Scientist: The target is peroxisomal trans-2-enoyl-CoA reductase, a bacterial protein, and the binder is a 64-residue minibinder.
Target sequence: MANSLSPLALISQKGWETVVRTNLTGGFLMAREVFLQGMNKNGGAIVNIVADMWGGMPGMGHSGAARAGMVNFTQTSAYEWGSCGVRVNAVAPGWIMSSGMDTYPDGFKETLKTLRAAVPLQRMGNESEVSGAICFLLSDASAFISGDTLRIDGAASQGNVAIFPLPAHDKSKPFDGFHRATTPDVFKDL
Starting binder sequence: DDKIIVLAIYREEENGRTVYKAAYVDENGERKLIEVGDDRRSTFLKLAEKVVELLERSAFRLRS

This is the structural model for those sequences.
């Protein structure tokens, strides 16, 4: 788990290769495996998980390169595998708040306020909002959508707050309907 | 500690069945492919809930 930023000039060859192997090579190998084992005969759908990299990923340039590679792979495989009835799309989540975090780093709330303020919807997304998009792209409701990358980022990647400032608001309500309620063990027998 | 990197979710059709699988990289760097749903009839809600569980474990543009 990376919790620090590395300028490109400081990324070691091994650090670069690890991220590319994990996110780009891994994404290719896993998709090829499921395609050859059955989708090439029976059709199917693929949703690759990438990230918002369109403005670059300063401090995570290797991740940005790998994610951009998977965006292009999504386009290529959608075209090549379409004749087998396979659709291939990607989702690019923006800032997503992990539900139920147990610990917070110092300064965490201040960092969240800064990140949130740069999002037109003025909030972070959540796992239900990413999951819903994934499930839509797997479903028959998206049967003619293939080769595309859906940004799930509250439009954070579409502009620059230094050029067009964003007002604060609370008009965007989070959807968390796919998160499951968890009853603590002590209450399960009541 | 058991954080993973979710690479993709797949929908496959096999013998008239729909099977959903997830590809991820575990804490040790090993690539894994697991079944996350099997639906004799479509159930969007159950799949969406399982995908949330996977995403809660995943390292993508979240702070930490």
Structures and outcomes here are computed, not measured: each effect on binding is inferred from how a structure prediction model scored the interface.

Scientist: The first variant puts tryptophan in place of Arg11, on the binder's first strand, and alanine in place of Leu55, on its helix. What do those two residues do beforehand?

Colleague: Arg11 pairs backbone to backbone with the target's Ala45. Its side chain hydrogen-bonds to the backbone of target Leu138, rests against that residue and forms a salt bridge with target Asp140. Leu55 sits against the target's Glu127, Val130 and Ser131. The double replacement is predicted to be severely damaging, and the model no longer settles on a docked arrangement, so there are no new contacts to compare. Tryptophan can't supply arginine's charge and alanine is much smaller than leucine, but the two effects can't be separated. The baseline stays as it is.

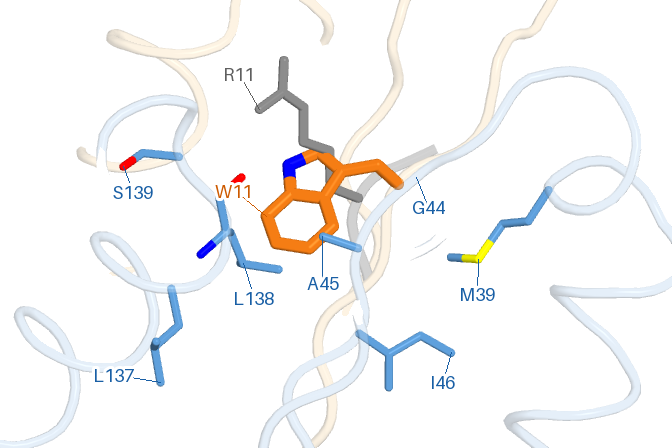
Tryptophan in place of Arg11, with the old side chain in gray, the new one in orange and target residues, including Ala45 and Leu138, in blue. The close-ups each come from a single predicted structure, whose polar contacts are dashed; the description keeps to bonds found in a majority of the models.

Scientist: Now position 55 alone: glutamate in place of Leu55, which touches target Glu127, Val130 and Ser131.

Colleague: A large predicted loss. Again the model finds no dependable pose, so the new contacts are unknown. Glutamate probably suits this spot poorly because it brings a negative charge towards the target's Glu127 and gives up leucine's greasy surface. The baseline is unchanged.

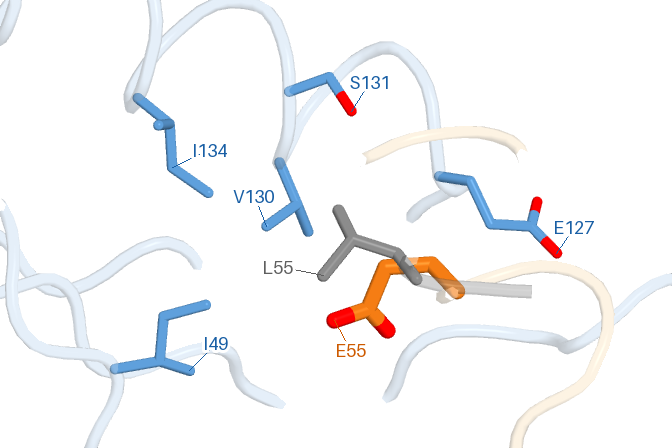
Glutamate in place of Leu55, shown near target Glu127, Val130, Ser131 and Ile134.

Scientist: One position along the helix, the next variant has lysine in place of Glu56. What is the glutamate doing?

Colleague: It hydrogen-bonds to the target's Ser99 and lies along target Glu127, which carries the same negative charge. The replacement is predicted to strengthen binding, so Lys56 joins the baseline. The lysine still lies along Glu127, though the Ser99 hydrogen bond is gone. A likely reason is charge: a positive side chain suits an acidic neighbor better than a negative one.

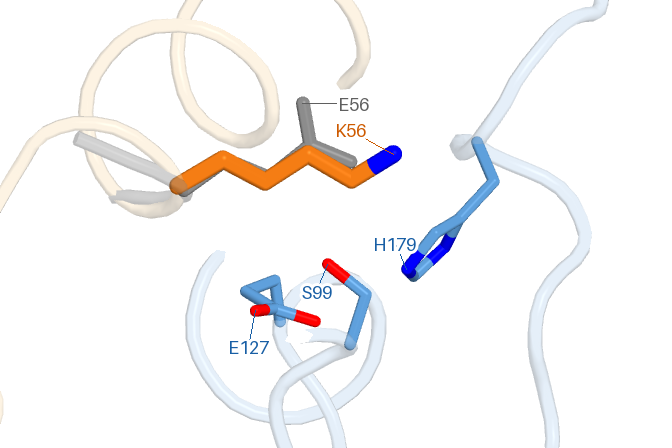
Lysine in place of Glu56, with target Ser99, Glu127 and His179.

Scientist: Next, methionine in place of Tyr10 on the first strand, together with isoleucine in place of the new Lys56.

Colleague: Tyr10 nestles among target Met30, Ala31, Val34, Met39 and Ile46, and its side chain hydrogen-bonds to the backbone of Ala31. Lys56 lies along target Glu127. Together, the replacements are expected to hurt binding, and neither is kept. Met10 holds on to Val34, Met39 and Ile46 but loses Met30, Ala31 and the hydrogen bond. Ile56 reaches Ser99 and Glu127 without a positive charge. Either change could contribute; this variant doesn't say which matters more.

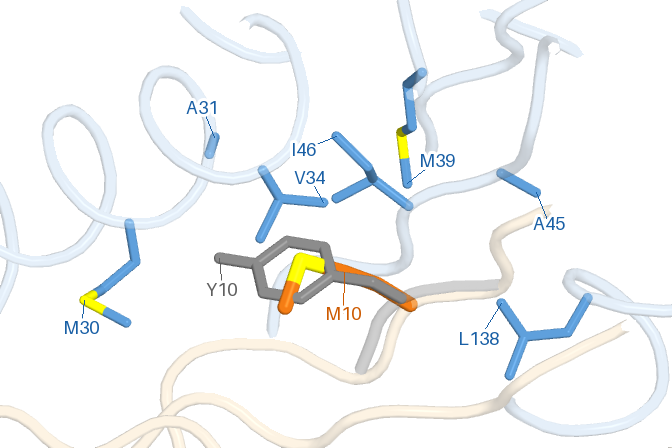
Methionine in place of Tyr10, among target residues including Met30, Ala31, Val34 and Met39.

Scientist: Then phenylalanine in place of Ile9, also on the first strand, and proline in place of Arg63, in the loop near the binder's end.

Colleague: Ile9 pairs through its backbone with target Val47, while its side chain meets target Ile134 and Leu138. Arg63 rests on target Trp95 and forms a salt bridge with target Asp52. The predicted effect is strongly negative, so both replacements are dropped. The binder shifts: Phe9 now pairs with Ala45, and Ile5 takes over from Leu7 in pairing with Ile49. Pro63 touches Met60 and Trp95 but, being uncharged, can't keep the salt bridge. The larger ring at position 9 may disturb the strand, though the pair leaves that unproven.

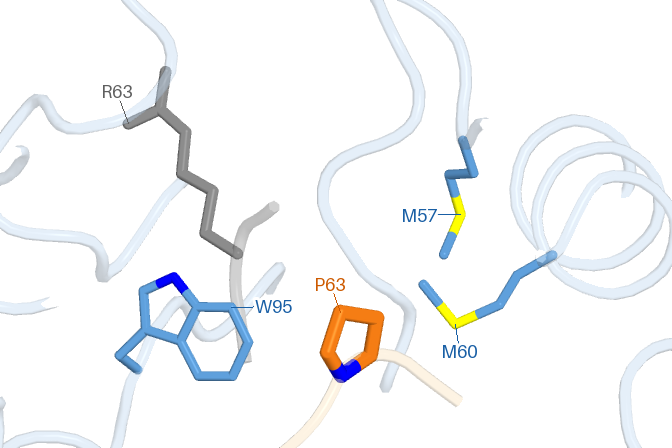
Proline in place of Arg63, the old binder laid onto the new pose, with target Met57, Met60 and Trp95.

Scientist: What about aspartate in place of Leu62, in that same end loop?

Colleague: Leu62 lies against the target's Trp95, Met101 and Phe108. The replacement is predicted to be tolerated, with binding about the same, and the baseline keeps its leucine. Asp62 makes only faint contact with target Ser63 and Arg67, while the neighboring Arg63 gains contact with target Met60. The contacts don't explain why losing the greasy ones costs so little.

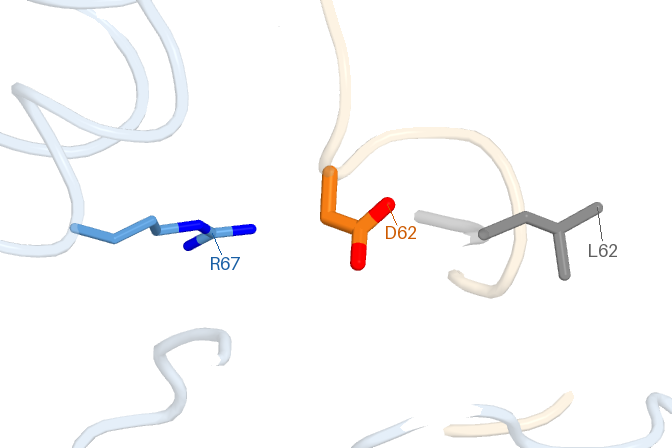
Aspartate in place of Leu62, the old binder laid onto the new pose, with target Arg67.

Scientist: Back on the helix, the next variant carries threonine in place of Glu49 and isoleucine in place of Val51.

Colleague: Beforehand, Glu49 sits against target Phe178 and Val51 against target Ser131. The pair gives a predicted gain, and both replacements enter the baseline. Thr49 now meets target Ala181, while Ile51 keeps Ser131 and adds Ile134. Isoleucine's extra bulk plausibly helps it reach that greasy neighbor, but the credit can't be divided between the two positions.

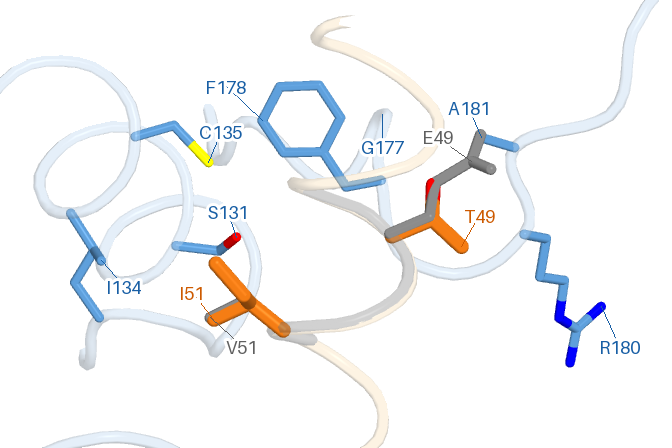
Threonine in place of Glu49 and isoleucine in place of Val51, with target residues including Ser131, Ile134, Phe178 and Ala181.

Scientist: On the second strand, valine in place of Ala23, which touches target Met30.

Colleague: This one is predicted to weaken binding greatly, so Ala23 stays. Val23 itself touches more, reaching both Met30 and Val34. Yet nearby Tyr10 loses its contacts with Met30 and Ala31, along with its hydrogen bond to Ala31's backbone. The extra bulk probably costs more at Tyr10 than it earns at position 23.

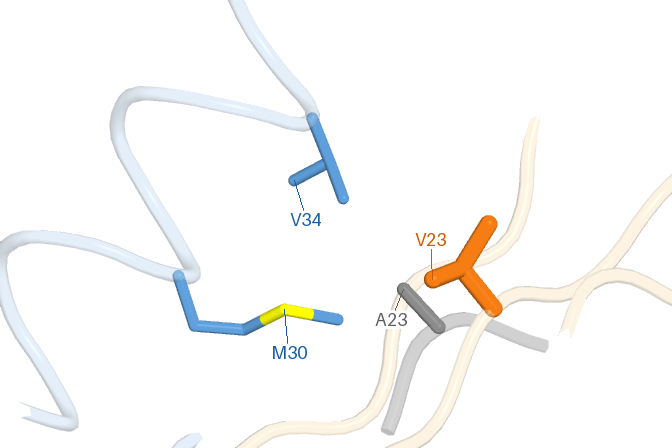
Valine in place of Ala23, the old binder laid onto the new pose, with target Met30 and Val34.

Scientist: Two first-strand replacements come next: alanine in place of Val6 and leucine in place of Ile9.

Colleague: Val6 covers target Ile49. Ile9 pairs with Val47's backbone and touches target Ile134 and Leu138. The predicted effect is negative, and the baseline stands. Ala6 only grazes target Thr22, Asn23 and Met30; Leu9 keeps its pairing and Ile134 but loses Leu138. Leu7 also gives up its backbone pairing with Ile49. Smaller alanine offers less greasy surface, which may be part of the cause, but the two changes aren't separated.

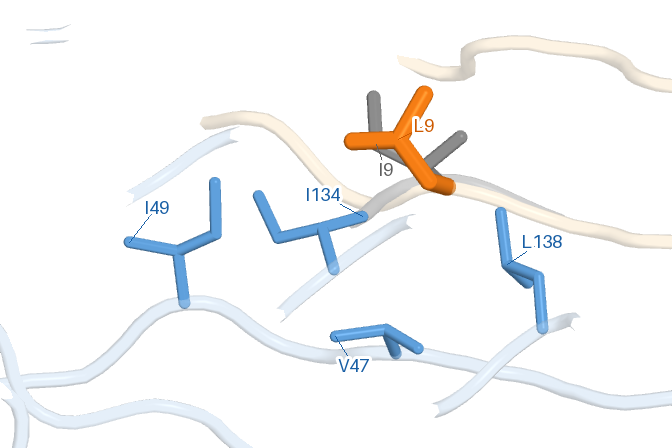
Leucine in place of Ile9, with target Val47, Ile49, Ile134 and Leu138.

Scientist: The following variant uses lysine twice, in place of Arg40 in a loop and in place of Ala48 on the helix.

Colleague: Arg40 has no lasting contact with the target. Ala48 hydrogen-bonds through its backbone to target Ser131 and touches target Phe178. Predicted binding is essentially level, and neither replacement is adopted. Lys40 remains without contacts. Lys48 keeps the backbone hydrogen bond, adds side-chain hydrogen bonds to Ser128 and its backbone, and touches Ser131, Gly132, Cys135 and Phe175. Both it and Phe44 lose Phe178, so new polar contacts may be offsetting lost greasy ones.

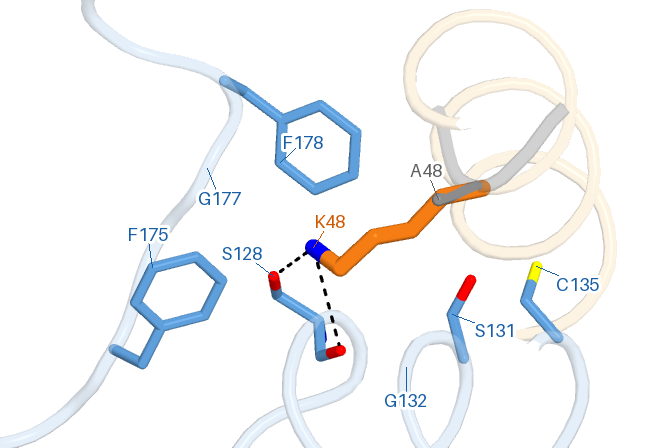
Lysine in place of Ala48, with target residues including Ser128, Ser131, Cys135 and Phe178.

Scientist: Lysine in place of Ala48 returns, this time with leucine in place of Val25 on the second strand.

Colleague: Val25 touches target Thr22, and Ala48 has the same Ser131 and Phe178 contacts as before. This combination is expected to hurt binding, so it goes no further. Leu25 still meets Thr22. Lys48 hydrogen-bonds to Ser128, keeps its backbone bond to Ser131 and touches Cys135. Since Lys48 is tolerated alongside Lys40, Leu25 is a suspect, but its contacts show no clear fault.

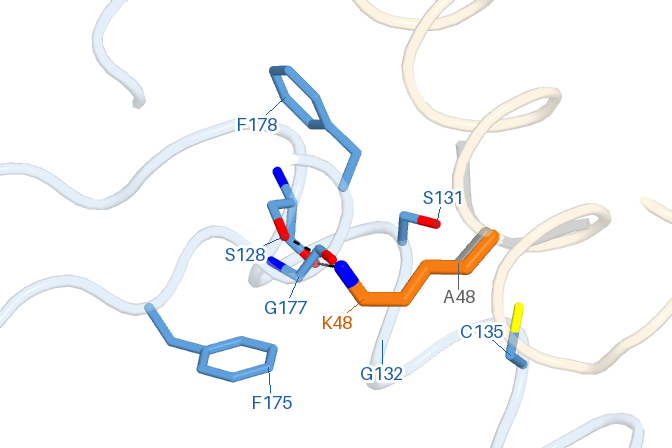
Lysine in place of Ala48 in the variant that also changes Val25, with target residues including Ser128, Ser131 and Cys135.

Scientist: A smaller change at position 10: phenylalanine in place of Tyr10, with its five target neighbors and its hydrogen bond to Ala31.

Colleague: It is predicted to weaken binding, and Tyr10 is retained. Phe10 keeps all five neighbors, Met30, Ala31, Val34, Met39 and Ile46, but without a hydroxyl it can't make the hydrogen bond. That is the likeliest cost, though Val6 also loses its contact with Ile49.

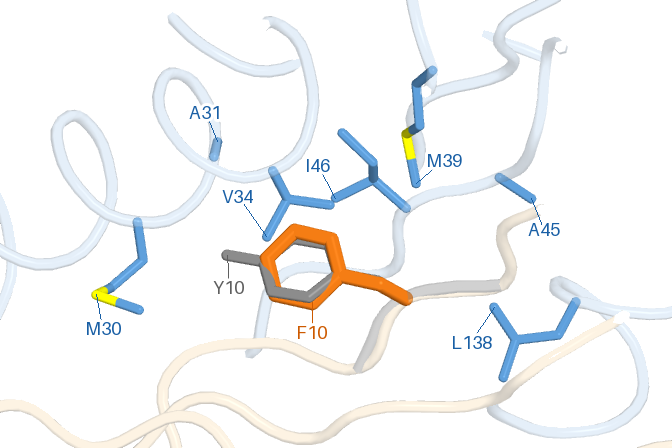
Phenylalanine in place of Tyr10, with target residues including Met30, Ala31, Val34 and Met39.

Scientist: Now alanine in place of Val6, which covers target Ile49, combined with lysine in place of Ala48, which holds Ser131 and touches Phe178.

Colleague: A large predicted loss, and the baseline is untouched. The binder shifts, Ala6 only skims Thr22, Asn23 and Met30, and Lys48 is left touching His179 without the Ser131 hydrogen bond. Tyr10 also loses its bond to Ala31. Alanine's smaller greasy surface may contribute, since Lys48 is tolerated elsewhere, but the pair doesn't settle it.

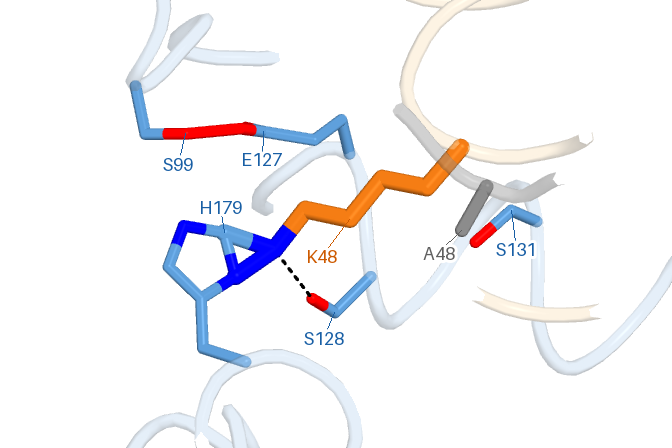
Lysine in place of Ala48 in the variant that also changes Val6, the old binder laid onto the new pose, with target residues including Glu127, Ser131 and His179.

Scientist: And tyrosine in place of Arg11, on its own?

Colleague: In the baseline, Arg11 pairs with target Ala45, touches Ala45 and Leu138, hydrogen-bonds to Leu138's backbone and forms the salt bridge with Asp140. Its replacement is predicted to be highly damaging, so the arginine remains. Tyr11 keeps the pairing and touches Gly44, Ala45 and Leu138, but loses the side-chain hydrogen bond and the salt bridge. An uncharged side chain can't satisfy Asp140 as arginine does, which probably explains much of the loss. Tyr10's bond to Ala31 disappears too.

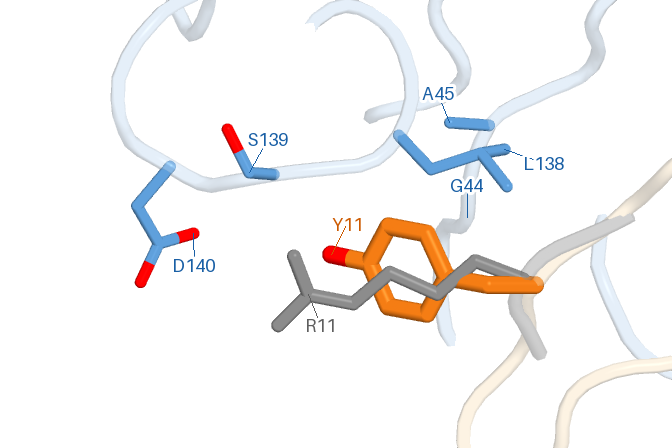
Tyrosine in place of Arg11, with target Gly44, Ala45, Leu138, Ser139 and Asp140.

Scientist: Valine in place of Thr43 sits in the loop just before the helix, where the threonine has no lasting target contact.

Colleague: Even so, the predicted effect is strongly negative, and Thr43 stays. Val43 doesn't touch the target either; the only listed change is that Val52 loses contact with target Ser128. That hardly explains so large a drop. Losing threonine's hydroxyl might matter within the binder itself, but the contacts can't show it.

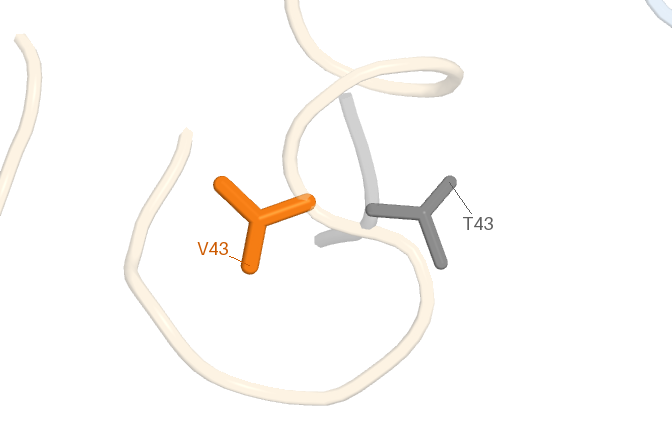
Valine in place of Thr43, with no target residue close enough to be drawn.

Scientist: Aspartate in place of Leu62 comes up again, now with Lys56, Thr49 and Ile51 in the baseline. Leu62 touches target Trp95 and Met101.

Colleague: This time it is expected to hurt, and Leu62 stays. Asp62 forms a salt bridge with target Arg67, hydrogen-bonds to Asn23 and Ser63, and touches Val19 and Ser63. Those polar contacts apparently don't repay the lost greasy ones, but the earlier, level result leaves this position uncertain.

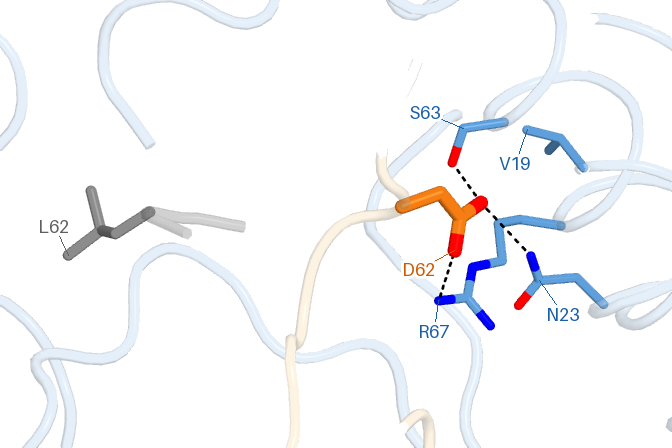
Aspartate in place of Leu62 on the later baseline, the old binder laid onto the new pose, with target Val19, Asn23, Ser63 and Arg67.

Scientist: Next come two loop replacements, lysine in place of Arg40 and serine in place of Arg61.

Colleague: Arg40 has no lasting contact, and Arg61 only brushes target Gly94 and Trp95. The pair is predicted to be tolerated, with no real change, and isn't carried forward. Lys40 still touches nothing lasting, and Ser61 just grazes target Asn3. Little contact is at stake at either position, which fits the flat result.

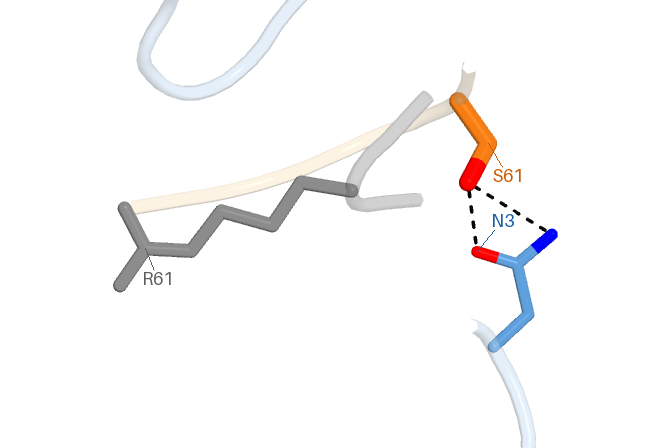
Serine in place of Arg61, the old binder laid onto the new pose, with target Asn3.

Scientist: Tyrosine in place of Arg11 returns, joined by glycine in place of Ala23, the small residue touching target Met30.

Colleague: Arg11 still has its Ala45 pairing, its bond to Leu138's backbone and its salt bridge to Asp140. The double replacement brings a large predicted loss, and the baseline holds. The binder shifts: Tyr11 now touches Asn42 and hydrogen-bonds to it through its backbone, while Gly23 hardly reaches Met30. Arg40 picks up a salt bridge with Asp140, yet that doesn't rescue the variant. Tyr11 alone already does great harm, so glycine's share is unknown.

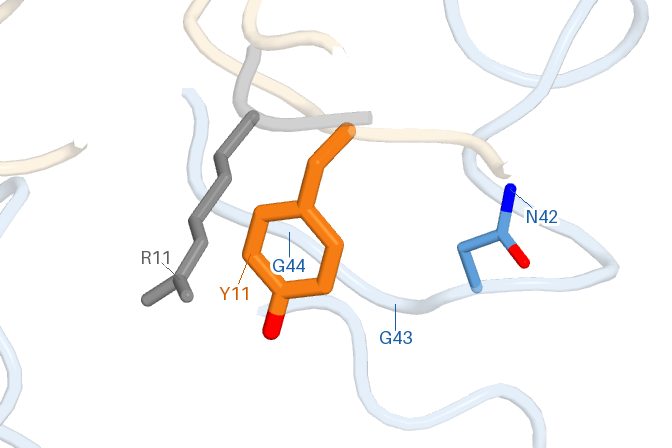
Tyrosine in place of Arg11 in the variant that also changes Ala23, the old binder laid onto the new pose, with target Asn42, Gly43 and Gly44.

Scientist: Which design ends up best, and how does it differ from the start?

Colleague: The best is the baseline with threonine in place of Glu49, isoleucine in place of Val51 and lysine in place of Glu56. It is predicted to bind better than the starting design.
Final binder sequence: DDKIIVLAIYREEENGRTVYKAAYVDENGERKLIEVGDDRRSTFLKLATKIVELLKRSAFRLRS

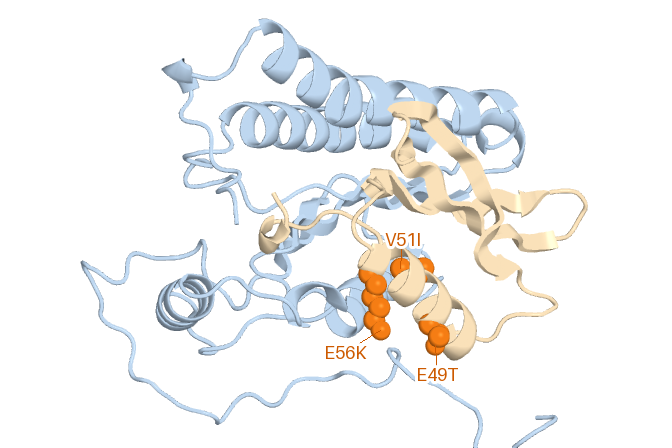
The whole final complex, target in pale blue and binder in pale orange, with the side chains that differ from the start as orange spheres.

Scientist: So what does this target want from a binder?

Colleague: The predictions favor a first strand that keeps its backbone pairing with the target and carries two demanding side chains. Position 10 wants an aromatic ring with a hydroxyl, to fill the pocket around Met30 and Val34 and bond to Ala31. Position 11 wants arginine's positive charge near Asp140; aromatic replacements fare badly there, alone or in company. Val6 and Ile9 look worth keeping, though they were only changed alongside other residues.

On the helix, position 55 favors a greasy side chain and should avoid a negative charge. Next to it, lysine is favored over glutamate at position 56, beside Glu127. Threonine at 49 and isoleucine at 51 are favored as a pair. Lysine at 48 is tolerated in one pairing but appears in two losing ones, so it offers no clear advantage.

Position 23 should stay small: valine is predicted to disturb Tyr10, and glycine is untested on its own. Thr43 is worth keeping even though it doesn't touch the target. Leucine is the safer choice at 62, on mixed evidence. The loop positions 40 and 61 look the most forgiving.